Mutations in a nanobody designed against a pseudouridine synthase domain

The target is a pseudouridine synthase RsuA/RluA-like domain-containing protein from unclassified Candidatus Omnitrophota: MDKAAGLLTIATPKKEKYTLSSLLNAYPAHRLDREASGLILFARTKKLRQILMEEFRCRRVKKRYIAFVQGALDQKNGTIARDVKDNPYEPAKPAVTKYRVIEARNGFSVLEVVPVSGRTNQIRIHFSQLGHPLVGERRFAFARDFKIKFRRVALHAADLGFMHPLTGKTISFHSELPADMQEFLKNHS

The starting binder is a 118-residue nanobody (VHH): QVQLVESGGGLVQPGGSLRLSCVDSRSIISLYSMNWYRQAPGKERELVAALISDGITKYADSVKGRFTISRDNAKNTVYLQMRDLKPEDTAVYYCNLYDLETESDSPWGQGTQVTVSS

Structure prediction before any mutation:
């Protein structure tokens, strides 16, 4: 956790932000998919939370994910620019996800992923649309269609960074790949 | 805009060790894939090591098992720990970062000279 300038961070494999908010007595500044692991940024005051939420809204917060996807991708670097529905009752909205293949393994690939926009479930939906759903994906792909299994979505919010809007200081946070994803890599070498 | 500064090179005997450092004054290097390259006289610049994320690294075959790339986020510094140095490791070493969002590499700095003399 980084306590500087009223900031708290938690690296979690799978915790709801509501539960963490109660335990930390602090306010989450953004969302993380319930099945994803990694960084969630909290503010100690409601005022700081609102300031940070604006940084996320304006895309001034840089985020990096590590993801495992089914199969081998044709391109080592790619951009998925397709509309995504935040809500099934509203029109799809523009969304952009960029990726780079770090390593192709037998039956799956390890990716660096940067969501350029911040739509709900964007990374999961985009890789399903690409025909290479995340390992463990059960909502946006049929699990029976894919050989490689995992108990959750193999998606980890590894890095988060921004310029503090009040101090001008650049702040960054890192969460190491969690034990379940590390064990997965060892068992599928 | 991004300016990375390499240091830690020097003259060393074969079998020796050096730790190179790469510092960015902007203090956000954890957000990027970080690379070390080297360029020997008369040769093209070649990738030596890459750190995409903790636990996810790549190495040139010629340095596997001898070099280790690592990062200290508190110091905004990337290291290249070089062990069992050989005369063929003599080169100017450069670091850079790759920004996946803009699909671009940072500008090259001055580098740091490593000389392994027999």
């Amino acid at each position: 956790m980084d306590k500087a300038a009223g900031l708290l961070t938690i690296a979690t494999p799978k915790k709801e932000k509501y539960t963490l908010s109660s335990l930390l007595n602090a306010y989450p500044a953004h969302r993380l998919d319930r099945e994803a692991s990694g960084l969630i940024l909290f503010a100690r005051t409601k005022k700081l939370r609102q300031i940070l939420m604006e940084e996320f809204r304006c895309r001034r917060v840089k985020k990096r994910y590590i993801a495992f996807v089914q199969g081998a991708l044709d391109q080592k670097n790619g951009t998925i620019a397709r509309d995504v529905k935040d809500n099934p009752y509203e029109p799809a909205k523009p969304a952009v996800t960029k990726y780079r293949v770090i390593e192709a393994r037998n039956g799956f690939s390890v990716l660096e992923v940067v969501p350029v926009s911040g739509r709900t479930n964007q990374i999961r939906i985009h890789f399903s649309q690409l025909g290479h759903p995340l390992v463990g994906e059960r909502r946006f792909a049929f699990a029976r269609d894919f050989k490689i299994k995992f108990r959750r979505v193999a998606l980890h919010a590894a890095d988060l960074g921004f310029m503090h809007p009040l101090t001008g200081k650049t702040i960054s946070f890192h969460s190491e790949l969690p034990a379940d994803m590390q064990e997965f890599l060892k068992n599928h070498s | 805009q991004v300016q990375l500064v390499e240091s830690g090179g020097g003259l060393v005997q074969p079998g020796g060790s050096l730790r190179l450092s790469c510092v960015d004054s902007r203090s956000i290097i954890s957000l990027y894939s970080m690379n070390w390259y080297r360029q020997a006289p008369g040769k093209e610049r070649e990738l030596v090591a890459a750190l995409i994320s903790d636990g996810i690294t790549k190495y040139a075959d010629s340095v596997k098992g001898r070099f280790t790339i690592s990062r200290d986020n508190a110091k905004n510094t990337v290291y290249l720990q070089m062990r069992d140095l050989k005369p063929e490791d003599t080169a100017v070493y450069y670091c850079n970062l790759y920004d996946l969002e803009t699909e671009s590499d940072s500008p090259w700095g001055q580098g740091t000279q490593v000389t392994v003399s027999s």

Both chains are numbered sequentially, without an antibody scheme. The binding outcomes are computed from structures that are themselves predicted, so nothing here is measured.

The site lies mainly on the target's strands. The binder's CDR1 meets target Lys62, Arg64, Arg100, Glu112 and the surface around Asp159 and Ser172. CDR2 covers target Ile66 and Ile102 and reaches His174 and Glu176, while the acidic CDR3 pairs with target Lys62 and Lys98. Each candidate is made from the template, the best design so far, and its mutations carry forward only if it ranks higher.

With S33D, the binder likely ranks below the template. Binder Ser33 in CDR1 hydrogen-bonds to the oppositely charged target residues Arg100 and Glu112. A hydroxyl can both accept and donate, whereas a carboxylate may suit the arginine but repel the glutamate. This remains an inference, since the candidate cannot be docked reliably.

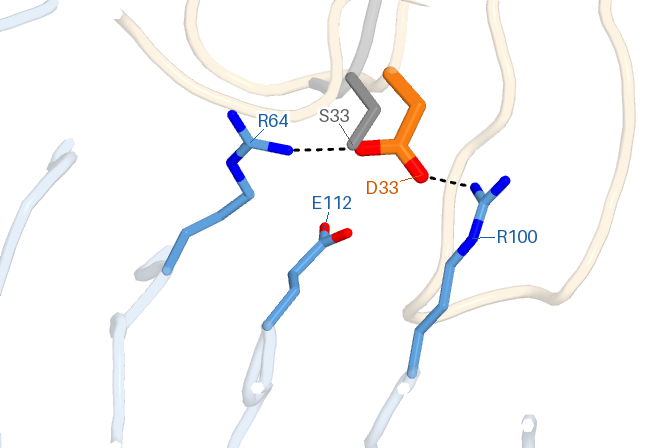
S33D is shown with target Arg64, Arg100 and Glu112, with the old side chain gray, the new one orange and target residues blue. The close-ups each come from a single predicted structure, whose polar contacts are dashed; the text counts only contacts that most of the models share.

Against the target, the form carrying D99S and E103H is predicted to perform worse than the template. Binder Asp99 and Glu103 in CDR3 form salt bridges with target Lys62 and Lys98, respectively. Neither replacement is negatively charged, and the model settles on no clear binding mode. Lost charge pairing is a plausible cause, though neither mutation can be singled out.

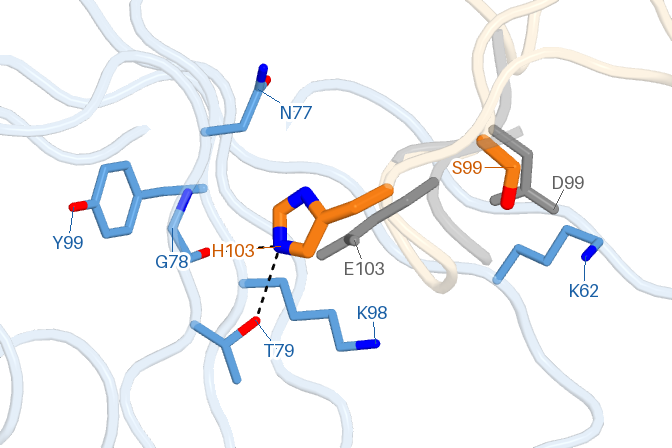
D99S and E103H are shown with target Lys62, Asn77, Thr79 and Lys98.

Predicted binding of the variant with S30R and S33E is greatly impaired. In the template, binder Ser30 hydrogen-bonds to target Ser172, and binder Ser33 links target Arg100 and Glu112. The candidate's placement is uncertain, but long, charged side chains may fit poorly where CDR1 lies so close to the strands.

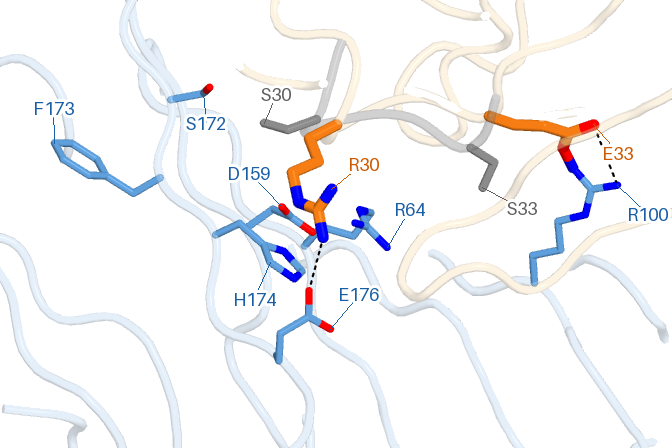
S30R and S33E appear with target Arg64, Arg100, Asp159, Ser172 and His174.

With T57L, the binder likely ranks above the template. Position 57 in the binder's CDR2 makes no persistent contact with the target as either threonine or the more hydrophobic leucine, so the contacts do not explain the gain. Leu57 enters the template.

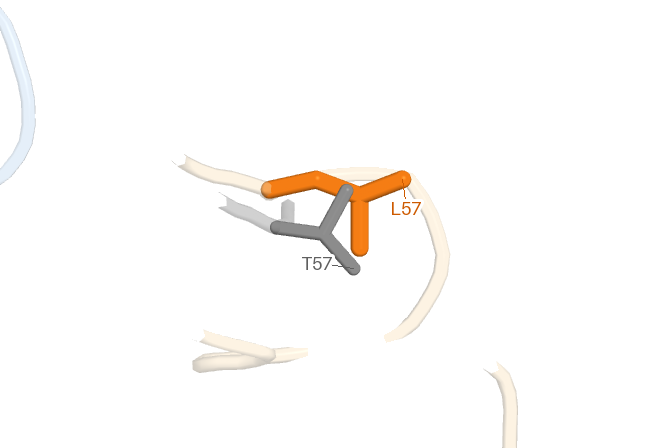
T57L is shown with no target residue near enough to draw.

S33D, now on the Leu57 template, is predicted to perform far worse than that template. The binder again gives up the hydroxyl that links target Arg100 and Glu112, and again no dependable complex emerges. The repeat strengthens the inference that a carboxylate is unwelcome beside Glu112.

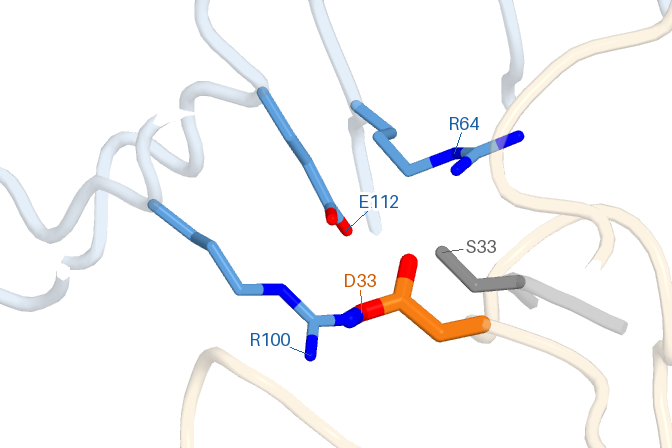
S33D appears beside target Arg64, Arg100 and Glu112.

Modelled binding of the S33N variant is severely impaired. Asparagine is neutral and could in principle replace the binder serine's hydrogen bonds to target Arg100 and Glu112, yet the candidate has no well-defined position on the target. Charge alone therefore seems an incomplete explanation at position 33, where the size and geometry of serine probably matter too.

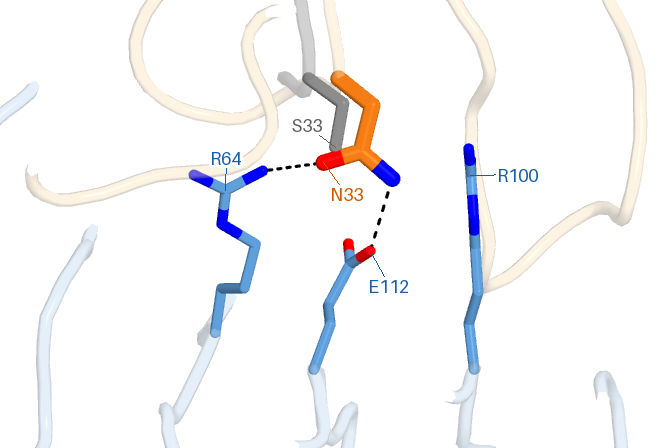
S33N appears beside target Arg64, Arg100 and Glu112.

With S30N and G55I, the binder likely falls below the template. Binder Asn30 keeps the serine's hydrogen bond to target Ser172 and adds bonds to Asp159 and the Phe173 backbone, along with a backbone hydrogen bond to Arg64. Binder Ile28 and Tyr32 also gain contacts. In CDR2, Gly55 has no steady partner, and Ile55 only grazes target Leu177 and Leu185. These added contacts do not explain the decline; a branched residue in place of glycine may strain the loop.

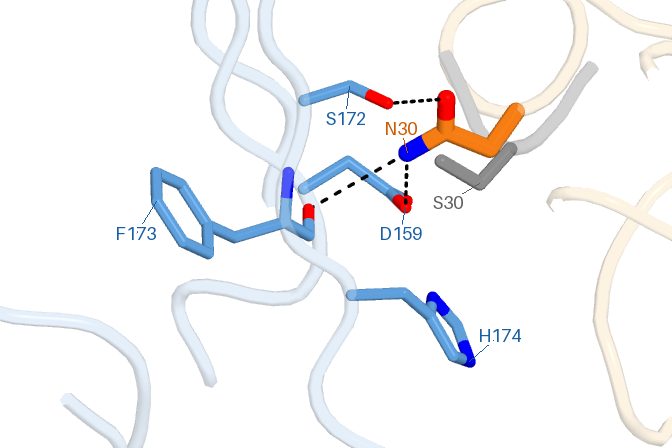
S30N is shown with target Asp159, Ser172, Phe173 and His174.

Against the target, the form with S30W and S33W is expected to perform far worse than the template. Large indole rings replace the binder hydroxyls that bond to target Ser172, Arg100 and Glu112. No trustworthy arrangement is predicted, which is consistent with too little room beneath CDR1.

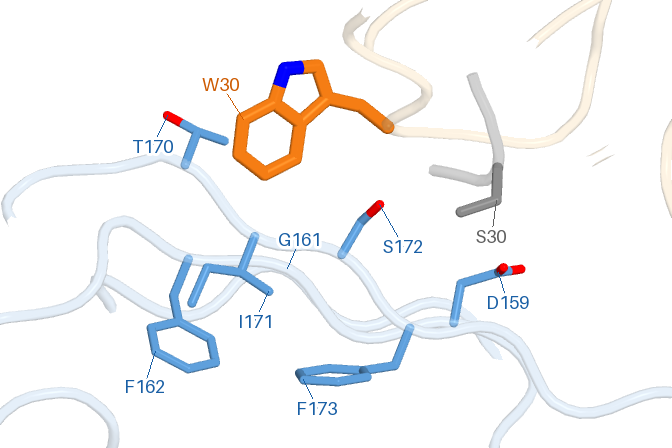
S30W, laid onto the earlier design's pose, is shown with target Asp159, Gly161, Phe162 and Thr170 to Phe173.

Computed binding of the variant with I52Y and D54R is impaired. In CDR2, binder Asp54 hydrogen-bonds to target His174 but sits near the like charge of Glu176. Arg54 turns that repulsion into a salt bridge and loses the histidine bond. Binder Tyr52 retains the isoleucine's backbone hydrogen bond to target Arg64 and its contact with Ile102, but no longer rests against Glu112. Either loss, or the added bulk, may outweigh the better charge match.

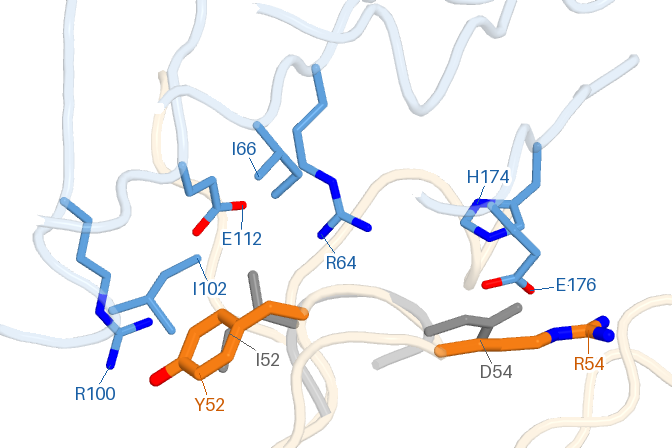
I52Y and D54R are shown with target Arg64, Ile102, Glu112, His174 and Glu176.

With L31V and I56E, the binder likely ranks far below the template. Binder Leu31 lies against target Lys62, Asp159, Leu160, Gly161 and Ser172, while binder Ile56 covers target Ile102 and Leu177. The candidate's binding mode is unresolved. Valine may be too short for the first patch, and glutamate would bring charge to the hydrophobic second, but the effects cannot be separated.

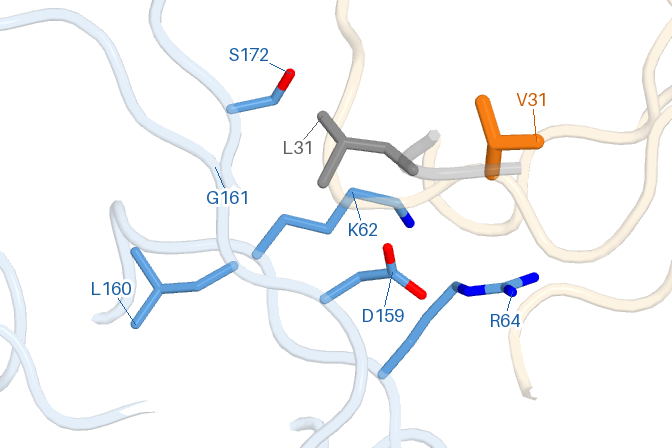
L31V, laid onto the earlier design's pose, is shown with target Lys62, Arg64, Asp159 to Gly161 and Ser172.

The form carrying I28Q and S30N is predicted to outperform the template. In CDR1, Ile28 touches only target Thr170, whereas Gln28 lies along Thr170, Ile171 and Ser172 and hydrogen-bonds to the Thr170 backbone and to Ser172. Binder Asn30 again keeps the bond to target Ser172 and adds Arg64, Asp159 and Phe173 as partners, here also touching His174. Amides seem well suited to this strand's available backbone groups. The contrast with the earlier Asn30 candidate casts suspicion on G55I, although S30N is not tested alone. Gln28 and Asn30 join the template.

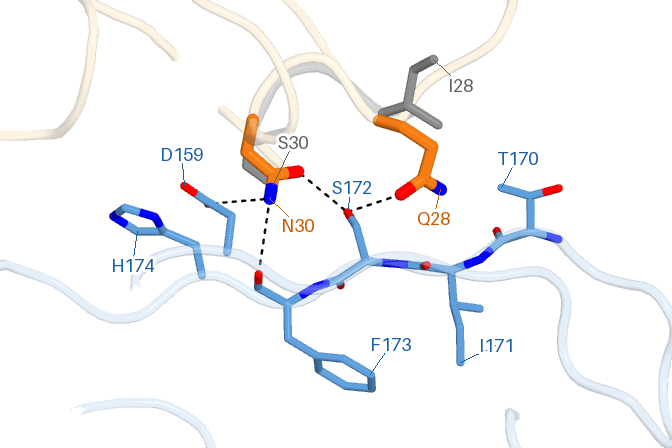
I28Q and S30N are shown with target Asp159 and Thr170 to His174.

Predicted binding of the variant with S33G and T102D is greatly impaired. Binder Gly33 lacks the serine's hydrogen bonds and only brushes target Arg64, Arg100 and Glu112. CDR3 position 102 has no lasting target contact before or after. Elsewhere, binder Ile56 gains contact with target Leu177, and binder Gln28 loses its bond to target Ser172. The missing hydroxyl is the likelier cause, suggesting that small size is not enough, but Asp102 may contribute.

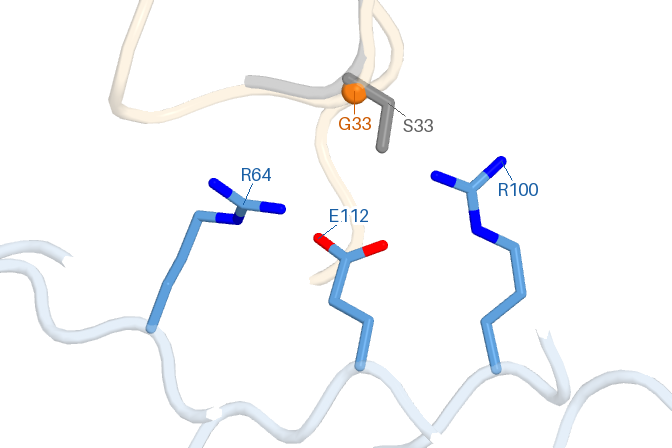
S33G appears beside target Arg64, Arg100 and Glu112.

With E103T, the binder likely ranks below the template. The salt bridge from binder Glu103 to target Lys98 gives way to a glancing contact from the shorter, neutral threonine. Binder Tyr98 also loses its hydrogen bond to target Asn77, and binder Gln28 trades its bond to target Ser172 for one to the Ile171 backbone. This single mutation suggests that charge pairing helps hold CDR3 in place.

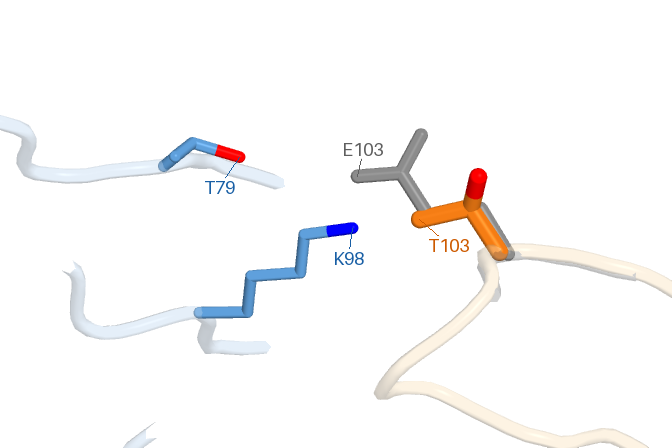
E103T is shown with target Thr79 and Lys98.

Against the target, the form with S27G and M34S is expected to perform better than the template. Neither CDR1 position touches the target consistently, before or after, but contacts shift around them. Binder Gln28 gains hydrogen bonds to the backbone of target Phe162 and Ile171 while losing that to Ser172, and binder Leu31 gains a backbone hydrogen bond to target Arg64. Binder Tyr32 loses its packing against target Lys62, and framework Arg71 its bond to target His174. The mutations may let the loop settle differently, though neither can be credited alone. Both are carried forward.

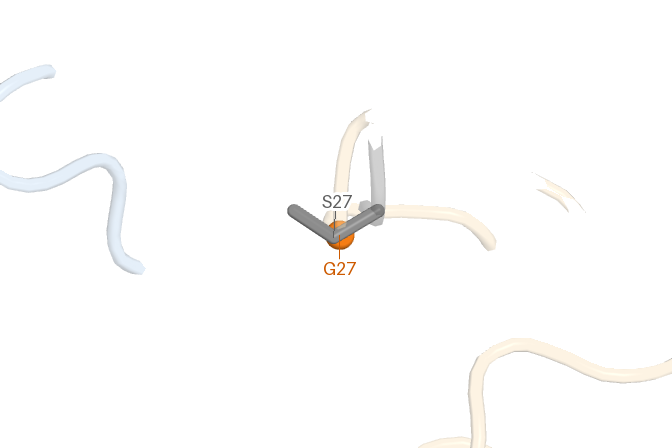
S27G is shown with no target residue near enough to draw.

Modelled binding of the variant with S33D and I56V is severely impaired. In the template, binder Ile56 contacts target Ile66, Ile102, Val110 and Leu177, a patch that valine might fill less completely. The candidate cannot be placed with confidence. S33D, which removes the hydroxyl between target Arg100 and Glu112, is unfavorable alone on earlier templates, so the result says little about valine.

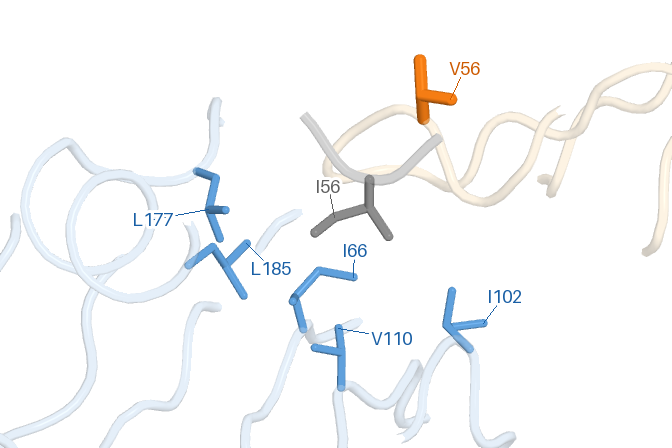
I56V, laid onto the earlier design's pose, is shown with target Ile66, Ile102, Val110, Leu177 and Leu185.

The best design overall carries S27G, I28Q, S30N, M34S and T57L. Its interface is modelled with confidence, and its predicted binding is far better than that of the start.

Its sequence is: QVQLVESGGGLVQPGGSLRLSCVDSRGQINLYSSNWYRQAPGKERELVAALISDGILKYADSVKGRFTISRDNAKNTVYLQMRDLKPEDTAVYYCNLYDLETESDSPWGQGTQVTVSS

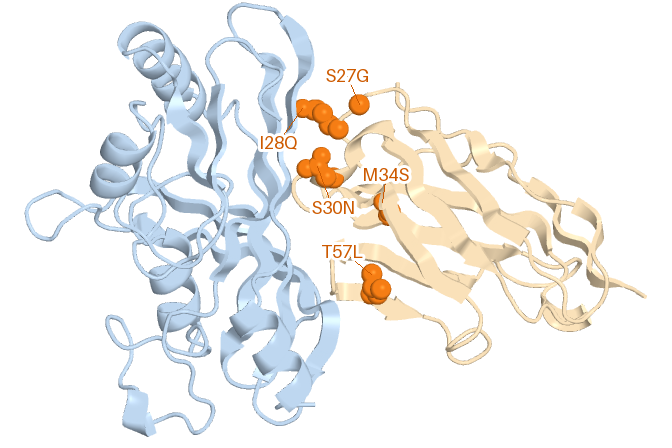
The whole final complex is shown with the target pale blue, the binder pale orange and side chains that differ from the start as orange spheres.

Against this target, the predictions favor a CDR1 with neutral hydrogen-bonding side chains around a well-packed Leu31. The clearest preference is for binder Ser33 between target Arg100 and Glu112. Amides at binder positions 28 and 30 are favored as a pair along the target strand from Thr170 to His174. Binder Ile52 and Ile56 supply hydrophobic contact around target Ile102, and binder Asp54 bonds to target His174, though these are tested only in double mutations. In CDR3, the predictions favor acidic residues facing target Lys62 and Lys98, most directly binder Glu103; the roles of binder Tyr98, Leu100 and Glu101 rest on modelled contacts alone. Binder Leu57, and Gly27 together with Ser34, appear to help indirectly.

The predictions argue against replacing binder Ser33 or removing the CDR3 salt bridges. Less certainly, they disfavor shortening Leu31, placing charge at position 56, and adding large side chains at positions 30, 52, 54 or 55, even where the change brings new contacts.